Side-chain replacements in a nanobody against rabbit 15 kDa protein A

The surface this nanobody covers on 15 kDa protein A, from Oryctolagus cuniculus, takes in one face of a helix, the neighboring beta strands and some adjoining loops. It mixes aromatic and aliphatic side chains with charged ones. All structures and binding changes described here come from computational prediction, and none has been measured.

Target sequence: IPRRRLRYEEVVAQALQFYNEGQQGQPLFRLLEATPPPSLNSKSRIPLNFRIKETVCIFTLDRQPGNCAFREGGEERICRGAFVRRRWVRALTLRCDRDQRRQPEFPRVTRPAGPTA

Starting binder sequence: QLQLQESGPGLVKPSETLSLTCTVSGGSISSRASYWGWIRQPPGKGLEWIGHINSRGLASYNPSLENRVTISVDTSKNQFSLKLSSVTAADTAVYYCARRSLRPGGKDHRGQGTLVTVSS

Here is the predicted structure of the unmutated complex.
């Protein structure tokens, strides 16, 4: 049976989970708003546009962060990218920037491929 | 104990596909506690992140390479791989496979690296 069509909300949830997993030791972010593309007819490439906000929790692997409240005055970020599902490959390109136009210190992960200068 | 070993051709012709495999020993590639990745260092330049893949098969790539790169996992062989298509001389580099721990206090690991030269 061919792959079923993913709903945009499911794709955003996977992207956000992937984002938080890359934020070891940093605040956990939760979804504020997801903006579907005007025409979502492709099964292989789904543009992403969504907003996230800092919670009171720090990300850890071993429990579910769903009960983490938003932090009052917490940082908001705008995430853009794409989710690609071709053949047997699933790939995510995602950049989340501060609302204040602050560039991220590194591309998405806190480890060796990125500079720390 | 966790060890990563790169393997693959050291010489690739322009326009062809660079293909490398990383064999993981002393740990399981299916661990939810790890991301598995590739980085490279061109001669005279700094390290460049290529991408990584999680245990569920979701990959994330450097935007500058995303249209040419594929990272995959073969859990039956405890391996993950890199394919970089349409290579040019600019893709000549030492390529490293790597493991990033998602656990607090966990250690990151990197292979010894393998030189891949793109030449006619």
């Amino acid at each position: 049976i061919p792959r079923r069509r993913l709903r945009y909300e499911e794709v955003v949830a996977q992207a956000l989970q992937f984002y938080n997993e890359g934020q070891q030791g940093q605040p956990l972010f939760r979804l504020l708003e997801a903006t579907p593309p005007p025409s979502l007819n492709s099964k292989s490439r789904i543009p992403l546009n969504f907003r996230i906000k800092e919670t009171v929790c720090i990300f850890t692997l071993d429990r579910q962060p769903g009960n983490c409240a938003f932090r009052e005055g917490g940082e908001e970020r705008i995430c853009r990218g794409a989710f690609v599902r071709r053949r047997w490959v699933r790939a995510l390109t995602l950049r989340c920037d501060r609302d204040q136009r602050r560039q991220p210190e590194f591309p998405r992960v806190t480890r060796p491929a990125g500079p720390t200068a | 104990q966790l060890q990563l070993q790169e393997s693959g051709p050291g010489l690739v012709k322009p326009s062809e596909t660079l293909s490398l495999t990383c064999t993981v020993s002393g740990g399981s590639i299916s661990s939810r506690a790890s991301y598995w990745g590739w980085i490279r260092q061109p001669p005279g330049k700094g390290l460049e992140w290529i991408g990584h893949i999680n245990s569920r098969g979701l990959a994330s790539y450097n935007p500058s390479l995303e249209n040419r790169v594929t990272i995959s996992v073969d859990t039956s062989k405890n391996q993950f791989s890199l394919k970089l298509s349409s290579v040019t001389a600019a893709d000549t580099a030492v390529y490293y496979c790597a493991r990033r721990s998602l656990r607090p206090g966990g250690k990151d690991h990197r292979g010894q690296g393998t030189l891949v030269t793109v030449s006619s």

Numbering runs sequentially along each chain rather than by an antibody scheme. In the starting design, the binder's CDR2 lies along target residues Arg90 to Leu92 and against Phe18 of the target helix. CDR1 meets the same helix, and CDR3 reaches the target loops at Gln24 and Leu61. Each variant is made from the best design so far and compared with it, and replacements carry forward only where stated.

Following Ala59Ile and Arg100Gln, predicted affinity falls far below that of the starting design. Binder Ala59 makes backbone hydrogen bonds with target Arg90 and Leu92, while binder Arg100 bonds to the backbone of target Gly22. The variant cannot be placed reliably on the target, and the two effects cannot be separated.

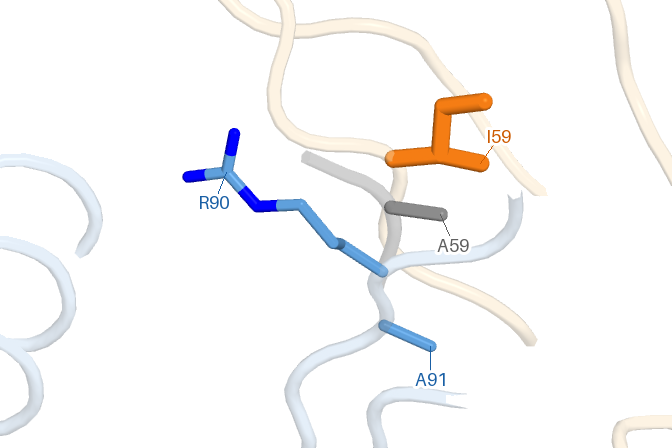
Ala59Ile is shown beside target Arg90 and Ala91, with the old side chain gray, the new one orange and target residues blue. Throughout, dashed lines are the polar contacts of just the one model drawn; the discussion ignores those that don't recur across predictions.

With Ser60Ile and Asp108Gln, the binder is expected to bind less strongly. In CDR2, Ser60 touches target Phe18 and hydrogen-bonds to the backbone of target Leu92, whereas Asp108 in CDR3 has no consistent partner. Isoleucine lacks serine's hydroxyl, but the new complex is too uncertain to show whether that matters.

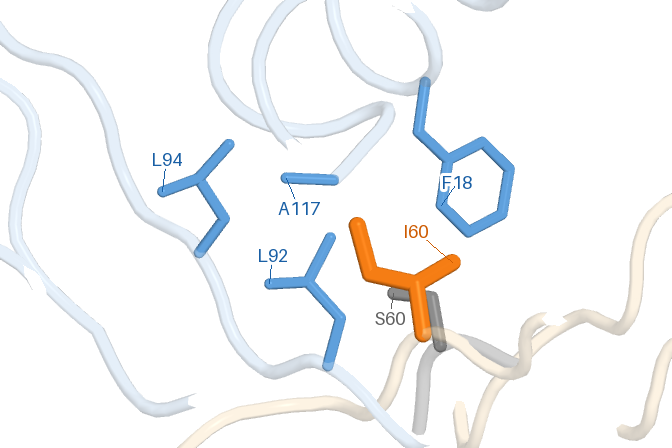
Ser60Ile is shown with target Phe18, Leu92 and Leu94.

The computed verdict on Asn54Ile with Gly57Tyr is much weaker binding. Both sit in CDR2, where Asn54 rests against target Phe18 and Gly57 grazes target Arg90. Glycine allows backbone turns that other residues resist, so losing it may distort the loop, though no dependable pose supports this.

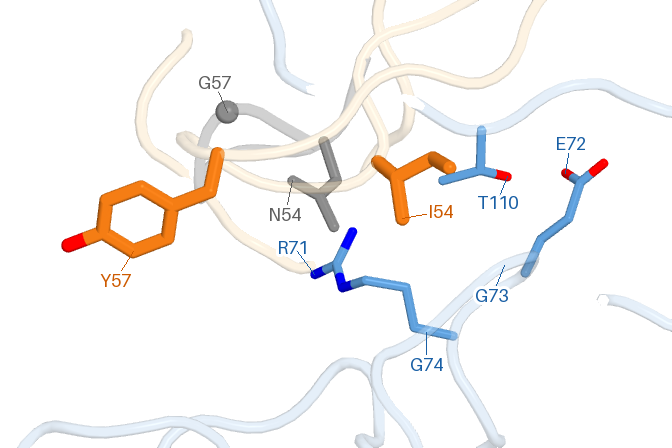
Asn54Ile and Gly57Tyr are shown near target Arg71, Glu72 and Thr110, with the old binder laid onto the new pose.

Tyr35His with Arg100Leu is predicted to be unfavorable for binding. Tyr35 in CDR1 lies against target Phe18 and Glu21, hydrogen-bonding to Glu21 and to the Phe18 backbone. A leucine side chain at binder position 100 cannot reproduce arginine's bond to target Gly22. The new contacts are uncertain, and neither replacement can be singled out.

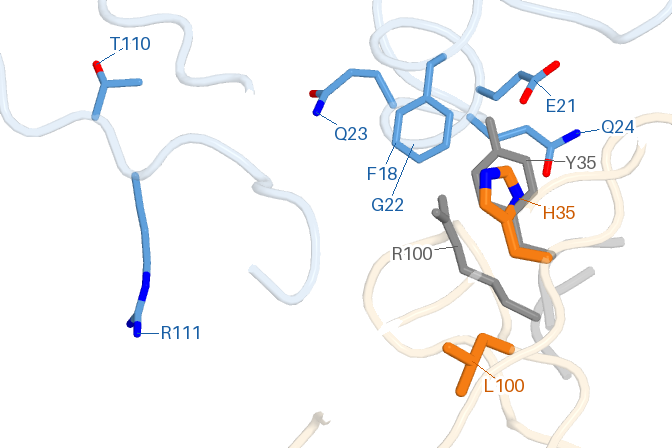
Tyr35His and Arg100Leu are shown with target Phe18, Glu21, Gly22 and Arg111.

Modelled binding strength for the Ala33His and Leu58Thr variant is far lower than for the starting design. Binder Ala33 only brushes target Leu61, but binder Leu58 nestles among target Phe18, Phe83, Arg90, Ala91 and Leu92. A shorter, polar threonine plausibly suits this largely hydrophobic pocket poorly, although the variant's position is unresolved.

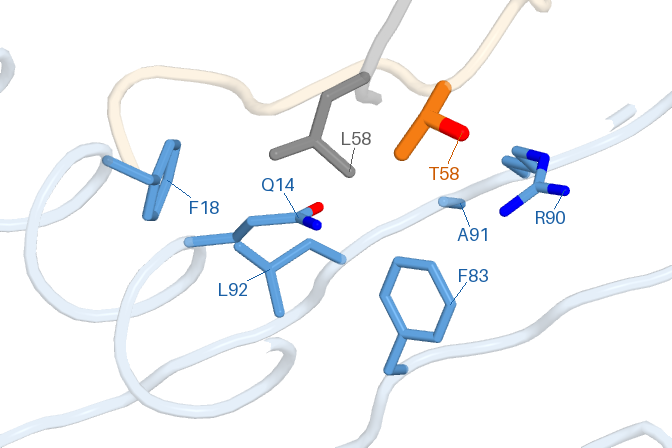
Leu58Thr is shown among target Phe18, Phe83, Arg90 and Leu92.

After Leu58Phe and Arg103Ile, predicted affinity decreases sharply. A rigid ring may fit badly in the pocket that holds binder Leu58, and replacing Arg103 in CDR3 may cost its contact with target Leu61. Without a trustworthy pose, both explanations remain open.

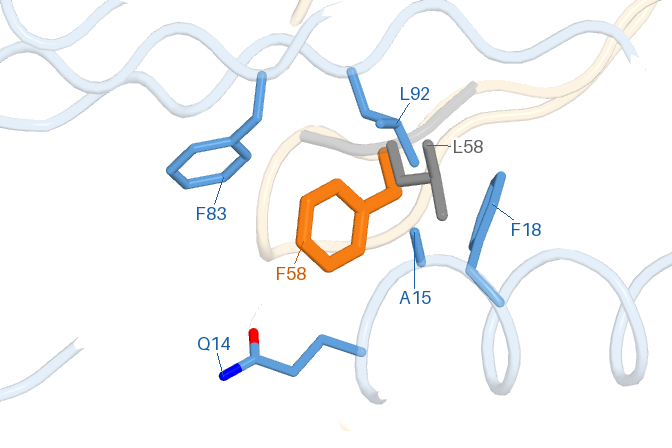
Leu58Phe is shown with target Phe18, Phe83 and Leu92, with the old binder laid onto the new pose.

If the binder carries Arg56Ser, it is expected to bind about as strongly as before. This CDR2 position gives up a salt bridge to target Glu21, keeps its backbone hydrogen bond to target Arg90 and adds another bond to that residue. The binder shifts, bringing its Ser101 to target Gln24 and drawing its Leu58 away from target Phe83. Gains and losses appear to cancel.

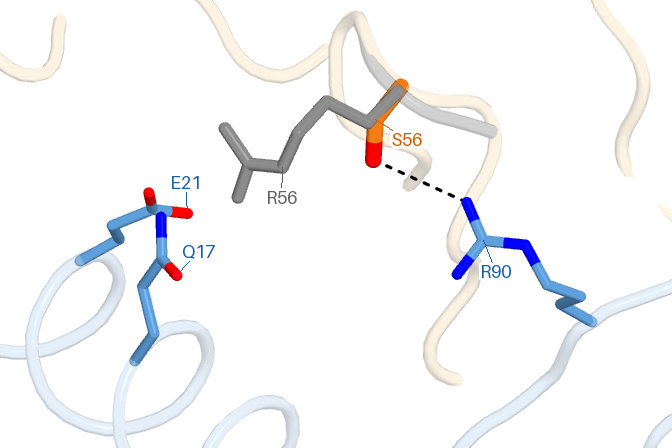
Arg56Ser is shown with target Gln17, Glu21 and Arg90.

For Ala33Ile with Ala59Tyr, the computed verdict is weaker binding. Binder Ala33 is peripheral, whereas binder Ala59 sits against target Ala91 where the backbones pair. The new arrangement is unclear. Both variants that enlarge position 59 lose ground, suggesting limited room, but each also carries another replacement.

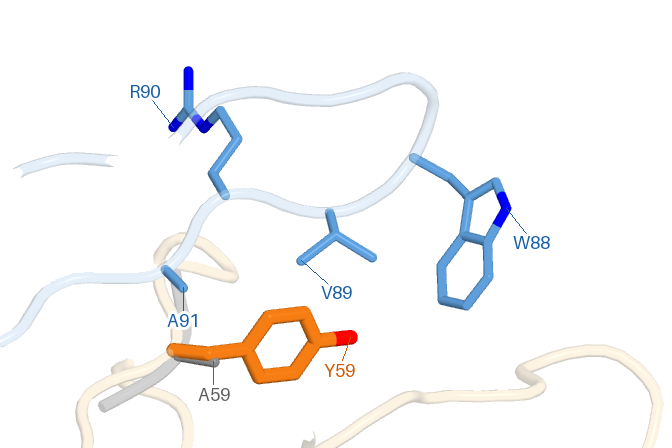
Ala59Tyr is shown beside target Trp88, Val89, Arg90 and Ala91.

Arg56Ser with Ser60Leu is predicted to be favorable, and both carry forward in the best design so far. Binder Leu60 trades serine's hydrogen bond for broader contact with target Phe18, Leu92, Thr93 and Leu94. Binder Tyr61 now pairs its backbone with target Leu92, and framework Glu66 exchanges a hydrogen bond to target Thr93 for a salt bridge to target Arg45. Since Arg56Ser alone changes little, the gain probably comes from leucine covering this hydrophobic patch. The earlier isoleucine may differ through its branching near the backbone or its accompanying replacement.

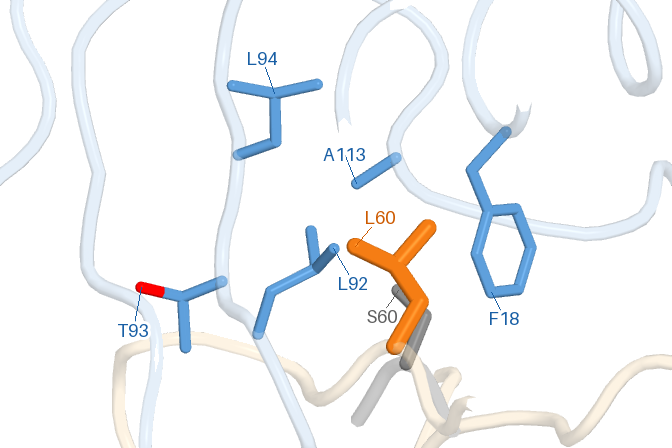
Ser60Leu is shown with target Phe18, Leu92, Thr93 and Leu94.

Modelled binding for the Tyr35Leu and Lys107Ser variant is weaker than for the best design so far. Binder Leu35 still touches target Phe18 but loses tyrosine's hydrogen bonds to target Glu21 and the helix backbone. Binder position 107 has no lasting contact before or after, so the lost polar contacts are the likelier cause in this setting.

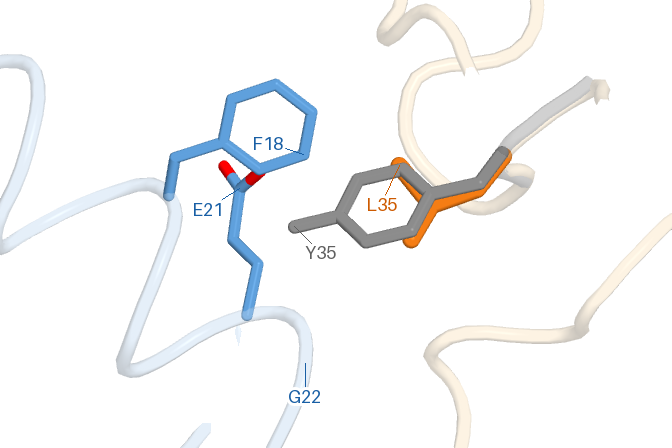
Tyr35Leu is shown with target Phe18, Glu21 and Gly22.

Predicted affinity decreases following His52Phe. Either ring at this CDR2 position meets target Phe18, but phenylalanine moves the binder. Its Tyr35 loses bonds to the helix backbone and its Asn54 leaves target Phe18. New hydrogen bonds to target Gln14 and Gln17 apparently do not compensate, suggesting that the smaller, polar histidine seats its neighbors better.

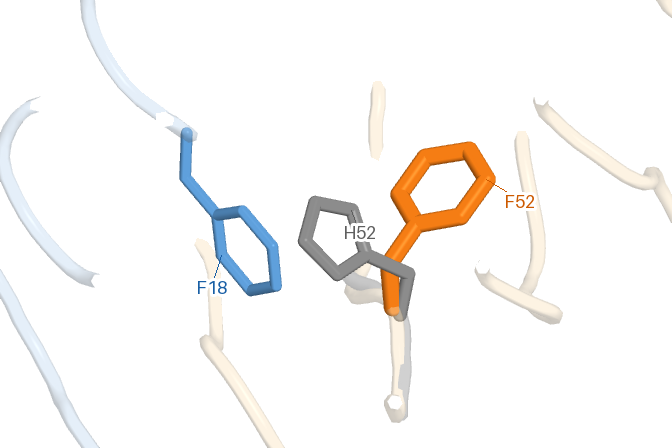
His52Phe is shown against target Phe18, with the old binder laid onto the new pose.

Given Tyr35His alone, the binder is expected to bind much more strongly, and this becomes the best design so far. Binder His35 keeps contact with target Phe18 and a hydrogen bond to target Glu21, while dropping the bonds to the helix backbone. The contacts do not explain so large a gain, though a smaller ring may fit more easily. The earlier loss with Tyr35His may therefore reflect Arg100Leu or the different CDR2.

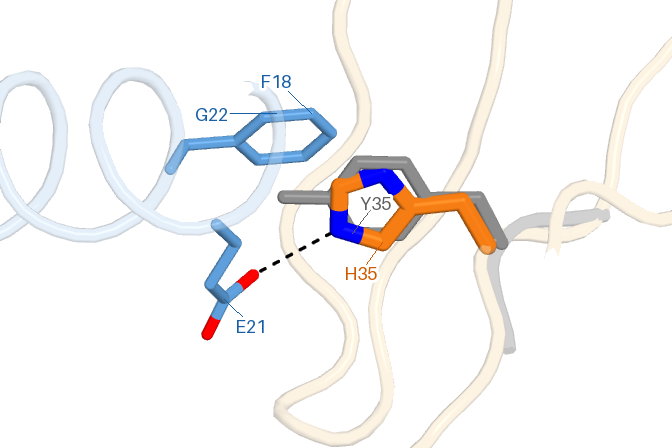
Tyr35His is shown with target Phe18, Glu21 and Gly22.

The computed verdict on Leu58Tyr with Arg100Asn is that binding worsens. Binder Tyr58 occupies the same pocket as leucine but loses target Ala91, and binder Asn100 lies against target Arg111 instead of bonding to target Gly22. Hydrogen bonds from binder Asn54 to target Glu21 and from binder Ser56 to target Arg90 also disappear. The larger ring may displace CDR2, although either replacement could be responsible.

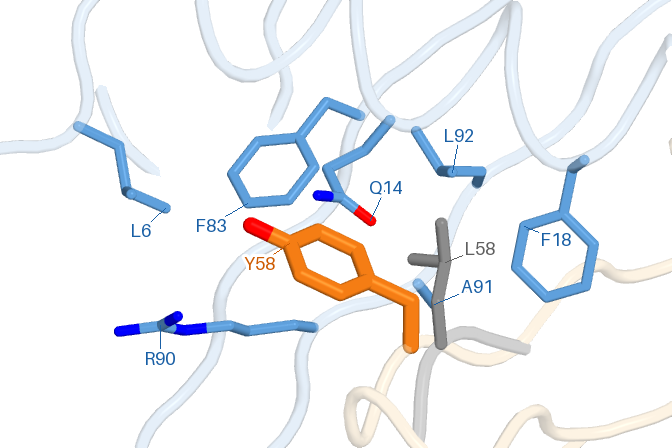
Leu58Tyr is shown among target Gln14, Phe18, Phe83, Ala91 and Leu92.

Ala33Ser with Pro104Tyr has essentially no predicted effect. Binder position 33 still only skims target Leu61. In CDR3, Pro104 hardly reaches target Gln24, and tyrosine there finds target Gly25. Binder Ser101 gains a hydrogen bond to target Gln24 as binder Asn54 loses its bond to target Glu21, perhaps an even exchange.

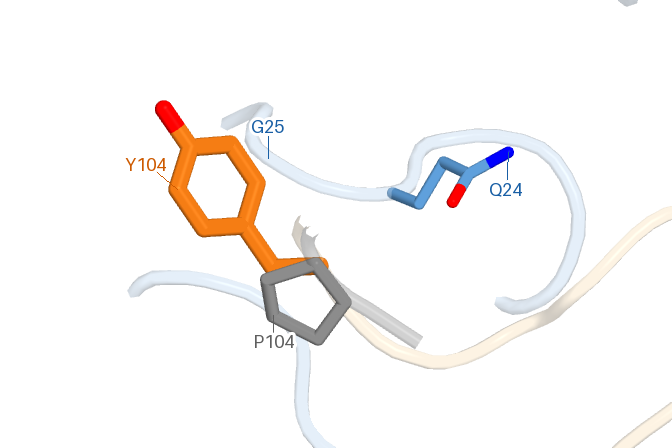
Pro104Tyr is shown beside target Gln24 and Gly25.

Modelled binding strength for the Ser56Arg variant is about level with the best design so far. The restored arginine forms a salt bridge with target Glu21 and touches target Gln17, but binder Asn54 loses its bond to that glutamate and binder Arg100 leaves target Gly22. Again, a salt bridge from position 56 seems to bring no net benefit.

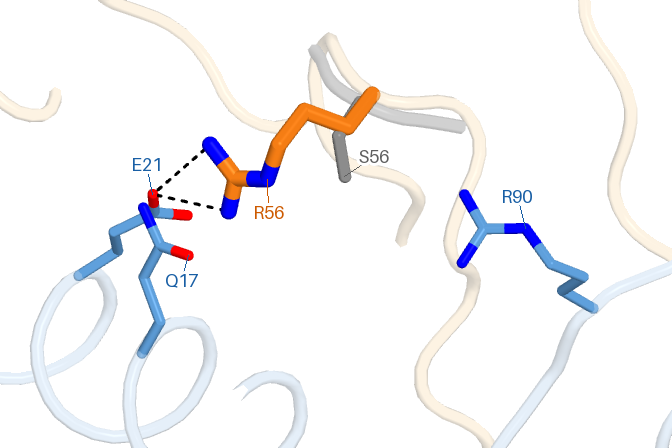
Ser56Arg is shown with target Gln17, Glu21 and Arg90.

Following His35Leu and Asn54Arg, predicted affinity increases, and both replacements carry forward. Binder Arg54 stays against target Phe18 and turns asparagine's hydrogen bond with target Glu21 into a salt bridge. Binder Leu35 makes only glancing contact with those residues. Elsewhere, binder Glu66 reaches target Val84 and binder Ser101 bonds to target Gln24, while binder Ser56 and Leu58 shed some strand contacts. Arginine plausibly takes over as the glutamate's partner, which would explain why Leu35 is tolerated here yet fares poorly alongside Asn54.

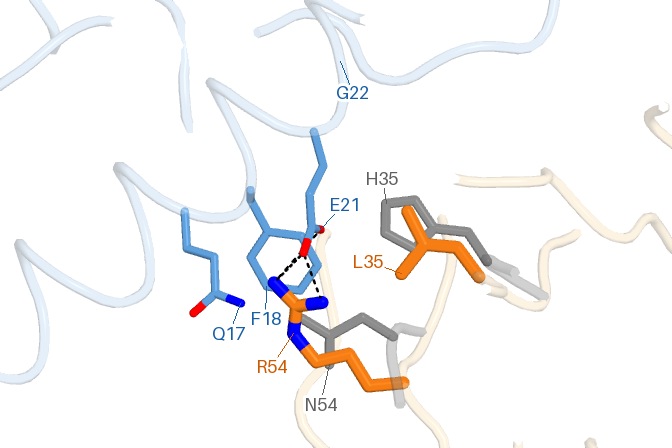
Asn54Arg and His35Leu are shown with target Gln17, Phe18, Glu21 and Gly22.

With Leu35Tyr, the binder is expected to bind less strongly. Tyrosine regains contact with target Phe18 and a hydrogen bond to target Glu21, so the contacts alone do not account for the loss. Together with the gain from Tyr35His, this suggests that a smaller residue suits binder position 35, provided target Glu21 keeps a polar partner.

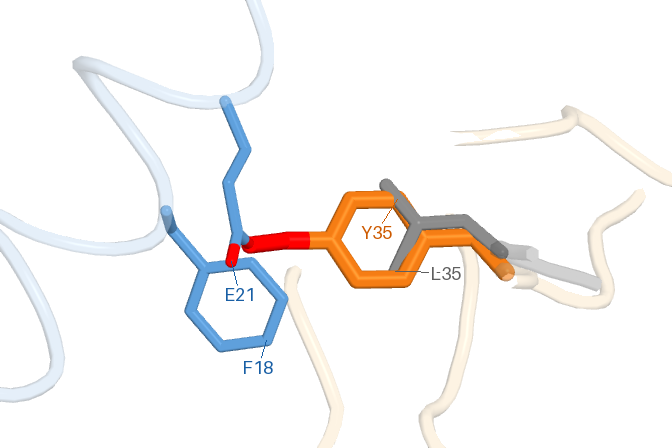
Leu35Tyr is shown with target Phe18 and Glu21.

For Ala33Trp with Gly57Asp, the computed verdict is much weaker binding. The original binder residues only brush target Leu61 and Arg90, respectively. Aspartate might seem a match for that arginine, but no reliable complex emerges. Either tryptophan's bulk or the loss of glycine's flexibility could be the cause.

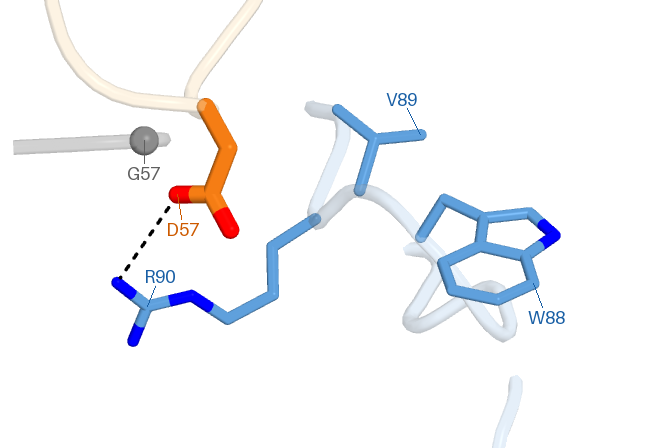
Gly57Asp is shown beside target Trp88, Val89 and Arg90.

Arg54Asn with Leu102Lys is predicted to be strongly unfavorable. Binder position 54 loses its salt bridge to target Glu21, while Lys102 in CDR3 forms one and retains leucine's contacts with target Glu21 and Leu61. Meanwhile, binder His52 leaves target Phe18, and binder Leu58 leaves target Gln14 and Leu92. A charge supplied from CDR3 apparently cannot substitute for Arg54, though lysine may also carry its own cost.

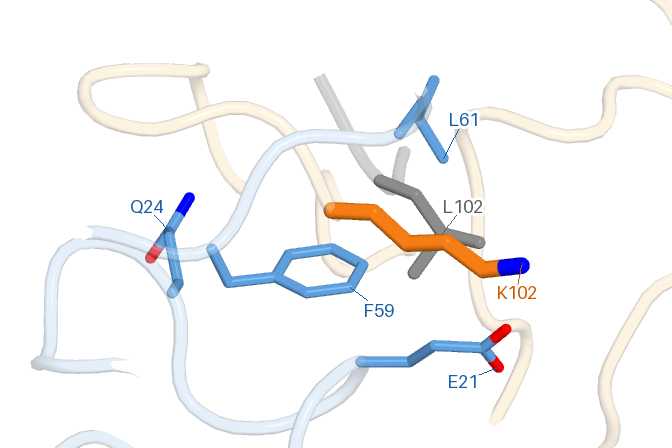
Leu102Lys is shown with target Glu21, Gln24, Phe59 and Leu61.

The best design overall is the one reached through His35Leu and Asn54Arg. It differs from the start by Tyr35Leu, Asn54Arg, Arg56Ser and Ser60Leu, and it is predicted to bind far better, with a confidently modelled interface.

Final binder sequence: QLQLQESGPGLVKPSETLSLTCTVSGGSISSRASLWGWIRQPPGKGLEWIGHIRSSGLALYNPSLENRVTISVDTSKNQFSLKLSSVTAADTAVYYCARRSLRPGGKDHRGQGTLVTVSS

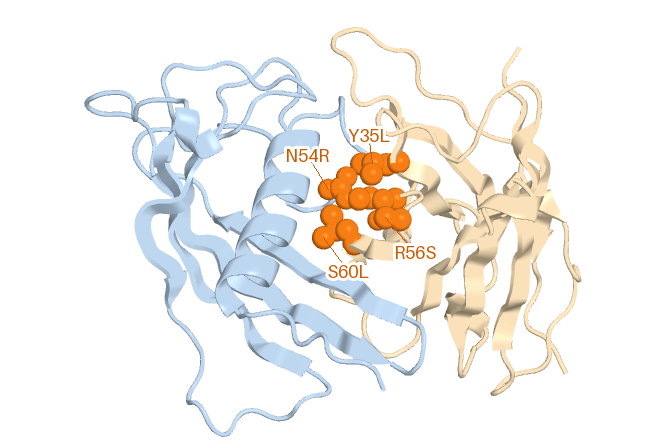
The whole final complex is shown with the target pale blue, the binder pale orange and the side chains that differ from the start as orange spheres.

The predictions favor a binder whose CDR2 carries the interface, pairing with the target strand and surrounding target Phe18. Binder Ala59 and Tyr61 supply the backbone pairing along target Arg90 to Leu92. Leucines at binder positions 58 and 60 cover the hydrophobic surface around target Phe18 and Leu92, histidine suits position 52, and arginine at 54 combines contact with target Phe18 and a salt bridge to target Glu21. Binder position 35 does better with less bulk than tyrosine, as histidine alongside Asn54 or leucine alongside Arg54, while position 56 accepts serine or arginine. At the edges, binder Glu66 pairs with target Arg45, the backbone of binder Ser101 bonds to target Gln24, and binder Leu102 rests against target Leu61.

The predictions disfavor phenylalanine at binder position 52, a return to tyrosine at 35, and moving the positive charge from 54 to 102. Aromatic or small polar residues at 58, bulky ones at 33 or 59, and replacements of Gly57 or Arg100 also look best avoided, though that evidence comes only from paired replacements.